# A minibinder for an MD-2-related protein from Photinus pyralis

The binder covers a largely nonpolar surface made of loops, strands and short helical stretches, with several lysines around it. This surface belongs to an MD-2-related lipid-recognition domain-containing protein from the firefly Photinus pyralis. All structures and binding effects here are a model's presumably reasonable estimates, not measurements.

Target, possibly one domain of the protein: MYLFSGINLVALFLLCDTKTMGPPGTIHLDLVEPCGENPGGDVELETDLHKIDALGSKALSATIRMKIPLDDAVTYKIEVRKWDDGWKLQMDHSGKLCEETMKFAPKLWDQLKSVSTPEMPDECSLEPGEYKVKNLKAMTKDMAIPSIYYGKLQVEIWFYRDEELISCLVIEGDSQAPAGQ

Starting binder, 74 residues: SYADYYLDNLDDFPLDEERRRALRRVLERLRARGDERLTEAFVQIGLIPPAGGDPFFEIYASVDELDAVERALQ

Computed backbone of the complex, before any changes:
């Protein structure tokens, strides 16, 4: 039996028709590449987004060449834009890369390390060197993040050490709410 | 379903244990009811931050809010 607080029921109904974000549903990636201008050469990225089955599922392969370590000195900035007659900024955020990855998205690190050669450690920490990522699946329901924006999205991520840009990544795709089941 | 997603991943979210337990109880009741529109509304109003929050990384409901929802679902 559903107990009604009349105010809460009306509020729930009125708000459920305005979904800008929520749990991850289907994510279709269209593009994953380094930013157009080459940042300084301390971290070089090569990316290959490709189909892995007849249904159009995609995976990312990449080569990461690092002259510096990944450690607590690396910070990032992320900007999320949604296409709505042009790219409209929805959110930006900056922070310490490894600290926030392990706090908020440890499953993303687990996914990355599981397909990397040499295998990345359990901790978000990398020695300088070359790492090859093979067939990292597009962000799936197993990401374990609380929410994601819906729509046609562009995500830009800039990586810094000591306020110097060391690498940059652009991701574009379509994020759809889960089907209602 | 929405409830299944949150229940399946609840142990991995950065929540204190009191909030985690309270959220689990609400989600289990919502799943048991099987009313997907109600579950979606709970997520949109109770869990997703208003504009200007930090939406990727946090669940915003407090223990008091979650306890109130649980009582309303009884």
């Amino acid at each position: 039996m559903y107990l009604f607080s009349g105010i809460n029921l009306v509020a729930l109904f009125l708000l459920c028709d305005t979904k800008t974000m929520g749990p991850p549903g289907t994510i279709h990636l269209d593009l994953v590449e380094p930013c157009g201008e080459n940042p300084g050469g301390d971290v070089e990225l090569e990316t290959d987004l490709h189909k892995i089955d007849a249904l159009g599922s995609k995976a990312l392969s990449a080569t990461i060449r690092m002259k510096i370590p990944l450690d607590d000195a690396v910070t990032y900035k992320i900007e999320v834009r949604k296409w709505d007659d042009g790219w409209k900024l929805q959110m930006d955020h900056s922070g310490k890369l490894c600290e926030e990855t392990m706090k908020f998205a440890p499953k993303l690190w687990d996914q990355l390390k599981s397909v990397s050669t040499p295998e990345m450690p359990d901790e978000c920490s990398l020695e300088p060197g070359e790492y090859k990522v093979k067939n990292l699946k597009a962000m799936t329901k197993d990401m374990a993040i609380p929410s994601i924006y819906y729509g046609k999205l562009q995500v830009e991520i800039w990586f810094y050490r000591d306020e110097e840009l060391i690498s940059c990544l652009v991701i574009e795709g379509d994020s759809q709410a889960p089907a209602g089941q | 379903s929405y409830a299944d997603y949150y229940l399946d991943n609840l142990d991995d979210f950065p929540l204190d244990e009191e909030r985690r337990r309270a959220l689990r109880r609400v989600l289990e009741r919502l799943r048991a009811r099987g009313d997907e529109r109600l579950t979606e509304a709970f997520v949109q109003i109770g869990l997703i931050p208003p504009a200007g929050g930090d939406p990727f990384f946090e669940i915003y409901a407090s223990v008091d809010e979650l306890d109130a929802v649980e009582r309303a679902l009884q």

Each step mutates the binder and is compared with the parent sequence, meaning the best design so far.

## The third helix

Step 1 puts tryptophan in place of Glu40 and proline in place of Ile45, and computed binding goes down. In the parent, Glu40 forms a salt bridge with target Lys19 and Ile45 rests on target Leu12. The variant cannot be placed reliably. Either losing the charge pair or putting proline into a helix could be responsible.

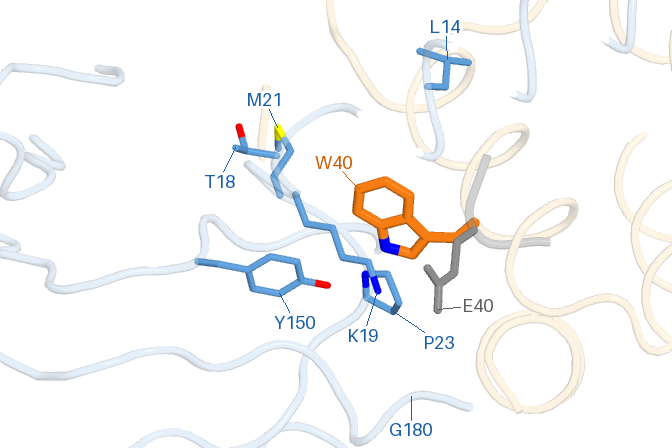
Tryptophan in place of Glu40 near target Lys19, Met21 and Tyr150, with the old side chain gray, the new one orange and target residues blue. Here and below, any dashes link polar atoms that lie close in one sampled model; the discussion ignores those that don't recur across predictions.

Step 2, serine in place of Glu36, leaves computed binding about level. The glutamate lies against the target's last residue, Gln181, whereas serine makes no lasting contact. That touch appears dispensable.

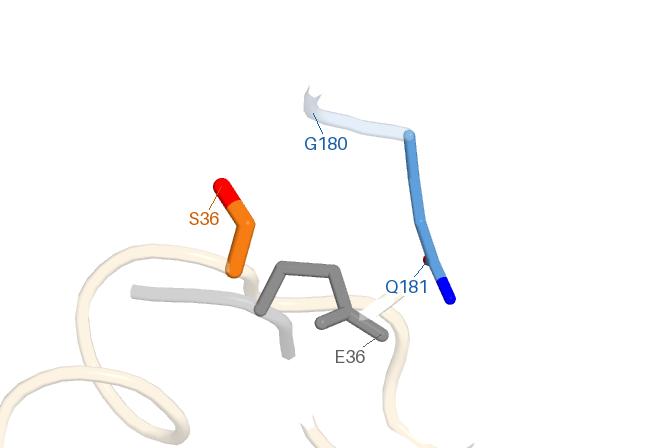
Serine in place of Glu36, with target Gly180 and Gln181.

Step 3 tries threonine in place of Glu36 and is also computed to be neutral. The Gln181 contact again goes, as does a backbone hydrogen bond from binder Pro55 to target Ser147. The starting design remains the parent.

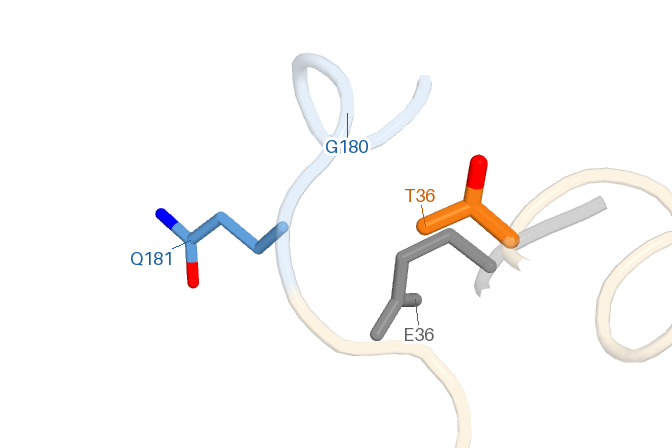
Threonine in place of Glu36, with target Gly180 and Gln181.

## Aromatic side chains of the loop and first helix

Step 4 combines tyrosine in place of Arg33 with tyrosine in place of Phe56, and predicted binding is essentially unchanged. Position 33 stays out of contact. The ring at 56 keeps target Met91 and Ile148 and trades Val80 for Tyr149, suggesting that either aromatic fits. Neither mutation is kept.

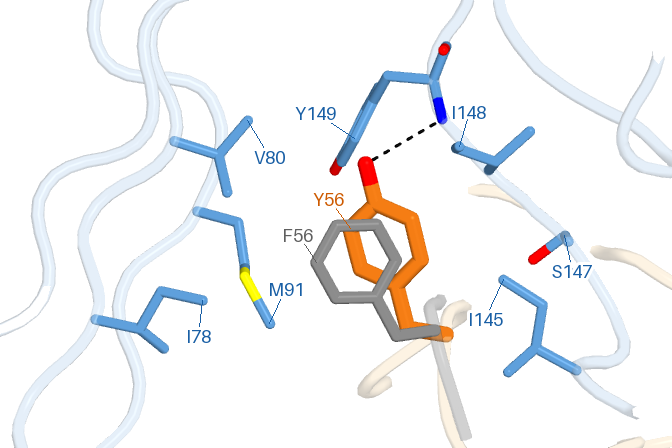
Tyrosine in place of Phe56, with target Val80, Met91, Ile148 and Tyr149.

Step 5, with tryptophan in place of Tyr2 and aspartate in place of Glu17, is predicted to bind more tightly. Tyr2 touches target Pro23 and Pro178, and the broader indole also reaches Lys19, Gly22 and Tyr150. Position 17 has no persistent contact in either form. Both mutations enter the parent sequence.

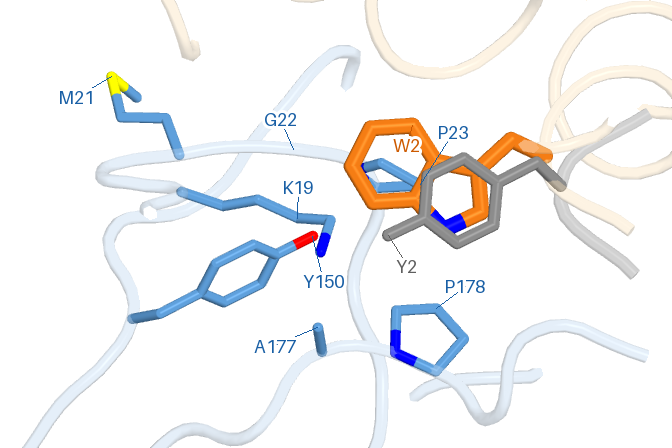
Tryptophan in place of Tyr2, with target Lys19, Gly22, Pro23, Tyr150 and Pro178.

Step 6 restores tyrosine in place of Trp2, which is computed to be unfavorable. The ring retreats to target Pro23 and Pro178, adding a hydrogen bond to Gln181. Binder Arg37 loses its salt bridge to target Asp17, and binder Asp54 its hydrogen bond to target His93. Because the binder retains its own Asp17, this isolates the benefit of tryptophan, probably its larger nonpolar face. Trp2 stays.

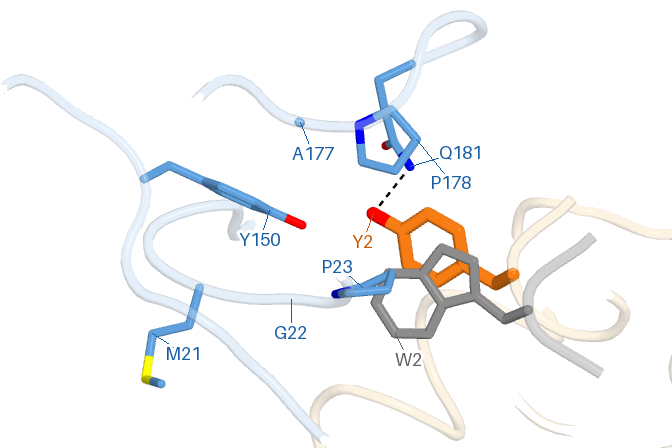
Tyrosine in place of Trp2, with target Pro23, Tyr150, Pro178 and Gln181.

## The central loop and the surrounding helices

Step 7 introduces aspartate in place of Ala51 and proline in place of Gly52, and computed binding goes down sharply. Neither original residue holds steadily to the target, and the variant has no dependable pose. The loop's shape may be disturbed.

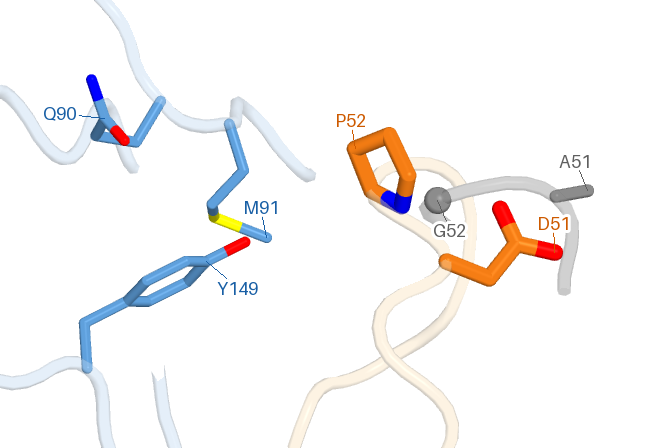
Proline in place of Gly52 and aspartate in place of Ala51, with target Gln90, Met91 and Tyr149.

Step 8 pairs glutamate in place of Asp4 with proline in place of Gly52 and is predicted to bind much more weakly. Again no stable contact is removed, yet the placement becomes uncertain. The shared mutation suggests that this parent's loop accommodates proline poorly, though neither step tests it alone.

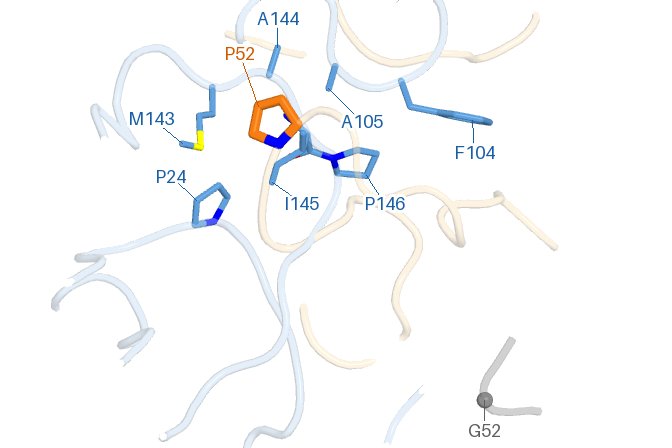
Proline in place of Gly52, with the variant laid onto the parent's pose near target Phe104, Ala144, Ile145 and Pro146.

In step 9, tyrosine in place of Ser1 and histidine in place of Glu36 are predicted to diminish binding. Ser1 only grazes target Gln181, while tyrosine meets target Pro178 and hydrogen bonds to the Pro24 backbone. His36 touches target Gln181, which Glu36 in this parent does not. However, the polar links from binder Arg37 and Asp54 disappear, perhaps outweighing these additions. The parent is unchanged.

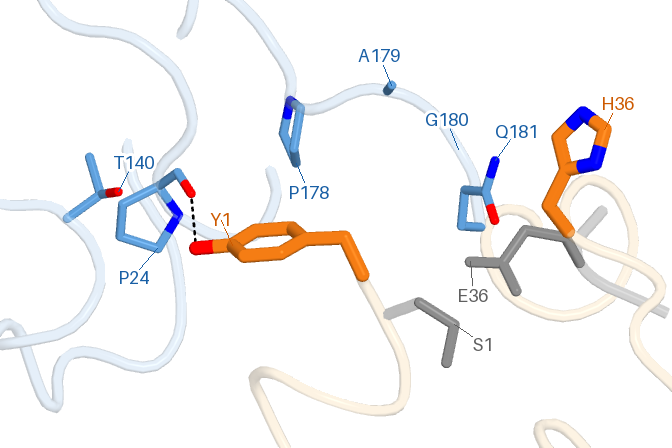
Tyrosine in place of Ser1 and histidine in place of Glu36, with target Pro24, Pro178 and Gln181.

Step 10, glycine in place of Ile48, is predicted to boost binding. Position 48 gives up its contact with target Met21, as does binder Pro55, and the Arg37 and Asp54 links are lost. In exchange, binder Tyr6 hydrogen bonds to target Ser147, binder Gln44 to the backbone of target Thr20, and binder Gly53 to target Gln90, backbone to backbone. Removing bulk may let the loop settle differently. Gly48 is carried forward.

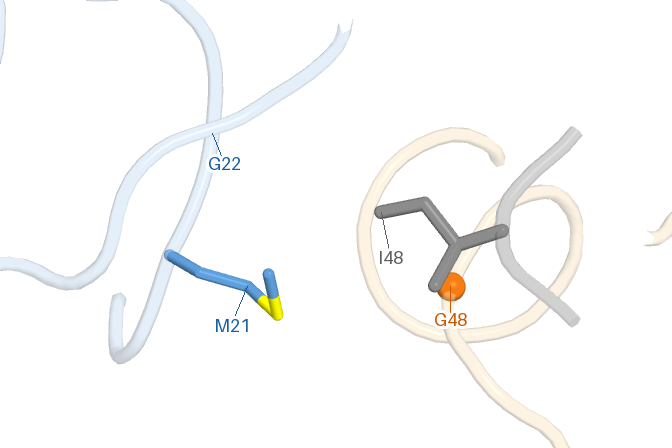
Glycine in place of Ile48, with target Met21 and Gly22.

Step 11 puts leucine in place of Arg37 and glutamate in place of Leu73, and is computed to be strongly unfavorable. Arg37 brushes target Phe13 and Cys16, whereas leucine does not, and position 73 remains out of contact. The Gly53 hydrogen bond is lost, and binder Phe56 leaves target Tyr149. An indirect effect on the binder's fold is plausible, but cannot be assigned to either mutation.

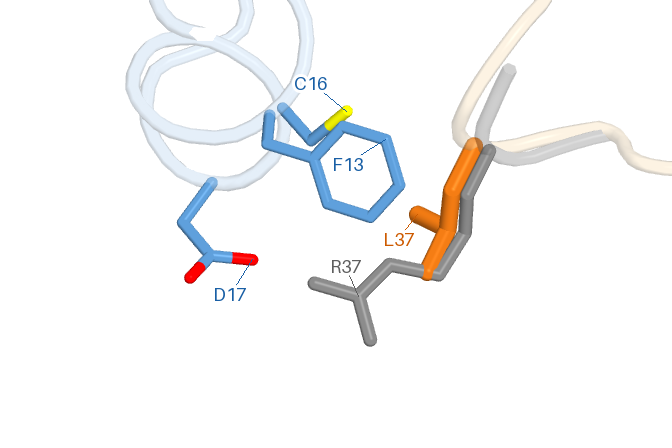
Leucine in place of Arg37, with target Phe13, Cys16 and Asp17.

With step 12, aspartate in place of Ala51 alone, computed binding goes down. Neither residue engages the target consistently. Binder Glu40 gains packing against target Lys19, but the Gly53 hydrogen bond goes, so the new charge may unsettle the loop.

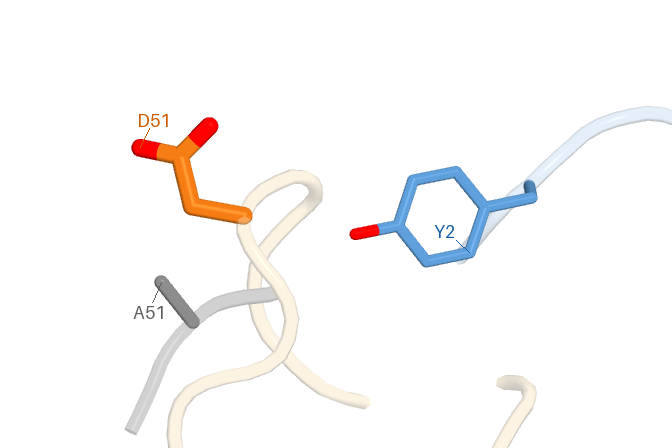
Aspartate in place of Ala51 near target Tyr2, with the parent laid onto the new pose.

Step 13, lysine in place of Glu58, is predicted to diminish binding greatly. Glu58 lies against target Phe104, and lysine loses that contact. Binder Asp54 and Phe56 now meet Phe104, and Arg37 regains its salt bridge, but binder Gly53, Phe56 and Phe57 part from target Gln90, Tyr149 and His93, respectively. A positive charge may be unwelcome near target Lys103 and Lys107.

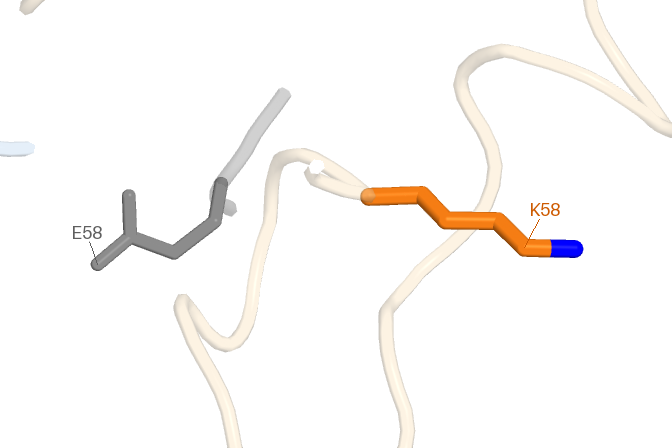
Lysine in place of Glu58, with the parent laid onto the new pose and no target residue close enough to show.

Step 14 places threonine in place of Asp54, and the variant is predicted to bind more weakly. The aspartate's faint contact with target Met91 and Tyr149 vanishes, along with the neighboring Gly53 hydrogen bond. Branching close to the backbone might constrain the loop. The parent sequence is still that of step 10.

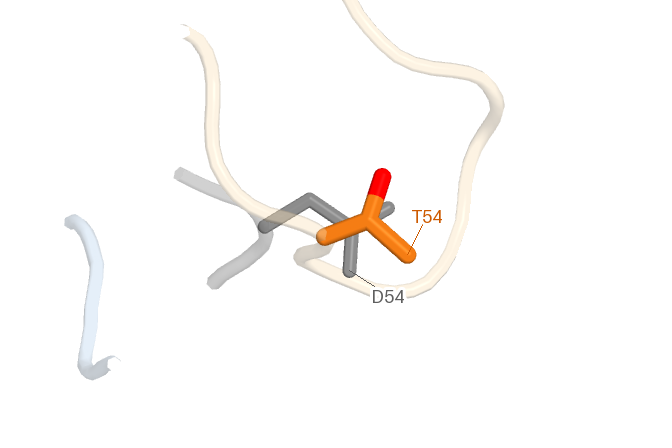
Threonine in place of Asp54, with no target residue near enough to draw.

In step 15, valine in place of Gly48 and proline in place of Gly52 are computed to be favorable. Valine restores contact with target Met21, while position 52 loses a light touch on Gln90. Binder Phe56 gains packing and a backbone hydrogen bond with target Ser147, and Trp2 exchanges target Tyr150 for Pro178. The Tyr6 and Gln44 hydrogen bonds gained in step 10 go. Given steps 7 and 8, proline's effect seems to depend on context, possibly on a residue smaller than isoleucine at 48. Both mutations are kept, with their separate contributions unknown.

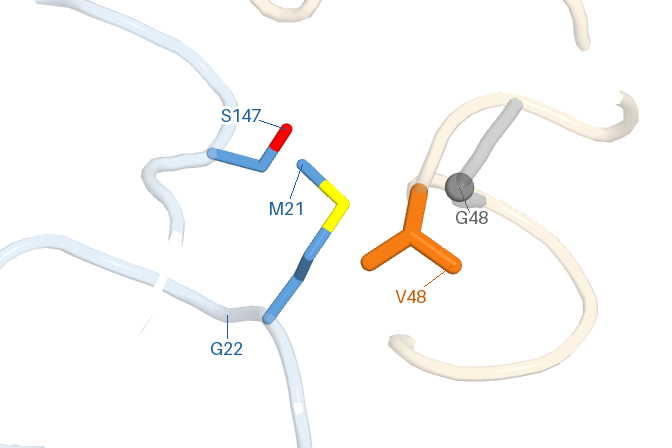
Valine in place of Gly48, with target Met21, Gly22 and Ser147.

With leucine in place of Asp54 in step 16, computed binding goes up. Both side chains only skim target Met91 and Tyr149, so the contacts do not explain the gain. An uncharged residue may suit this nonpolar patch, but threonine's result in an earlier parent suggests that removing charge is not enough. Leu54 is kept.

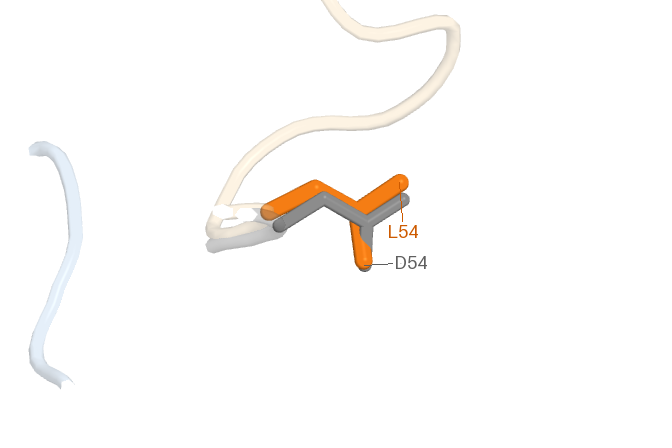
Leucine in place of Asp54, with no target residue within drawing distance.

## The interface as a whole

The best design comes from step 16 and carries Trp2, Asp17, Val48, Pro52 and Leu54. It is predicted to bind much more tightly than the start, with a confidently modelled interface.

Final binder: SWADYYLDNLDDFPLDDERRRALRRVLERLRARGDERLTEAFVQIGLVPPAPGLPFFEIYASVDELDAVERALQ

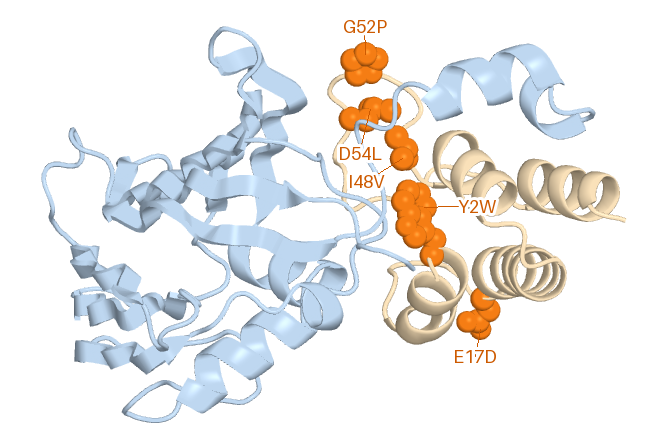
The final complex, with the target pale blue, the binder pale orange and side chains that differ from the start as orange spheres.

The predictions favor a broad nonpolar face on the binder. Trp2, Tyr5 and Tyr6 cover target Pro23, with tryptophan preferred over tyrosine at 2. Phe13 lies on target Ala144 to Pro146, and Ile45 on target Leu12. Phe56, where tyrosine also seems tolerated, sits against target Met91 and Tyr149, and Phe57 against His93 and Phe104. Binder Asp12 and Glu40 pair with target Lys107 and Lys19. Several of these positions are never varied, so their roles rest on modelled contacts alone.

In the loop, the predictions favor valine at 48 together with proline at 52, leucine at 54, glutamate at 58, and a backbone that hydrogen bonds to target Gln90 and Ser147. They disfavor aspartate at 51, threonine at 54, lysine at 58 and the tested pairings of Pro52 with Ile48 retained, as well as Trp40 with Pro45, Leu37 with Glu73, and Tyr1 with His36. Contact with the target's terminal Gln181 appears to offer little.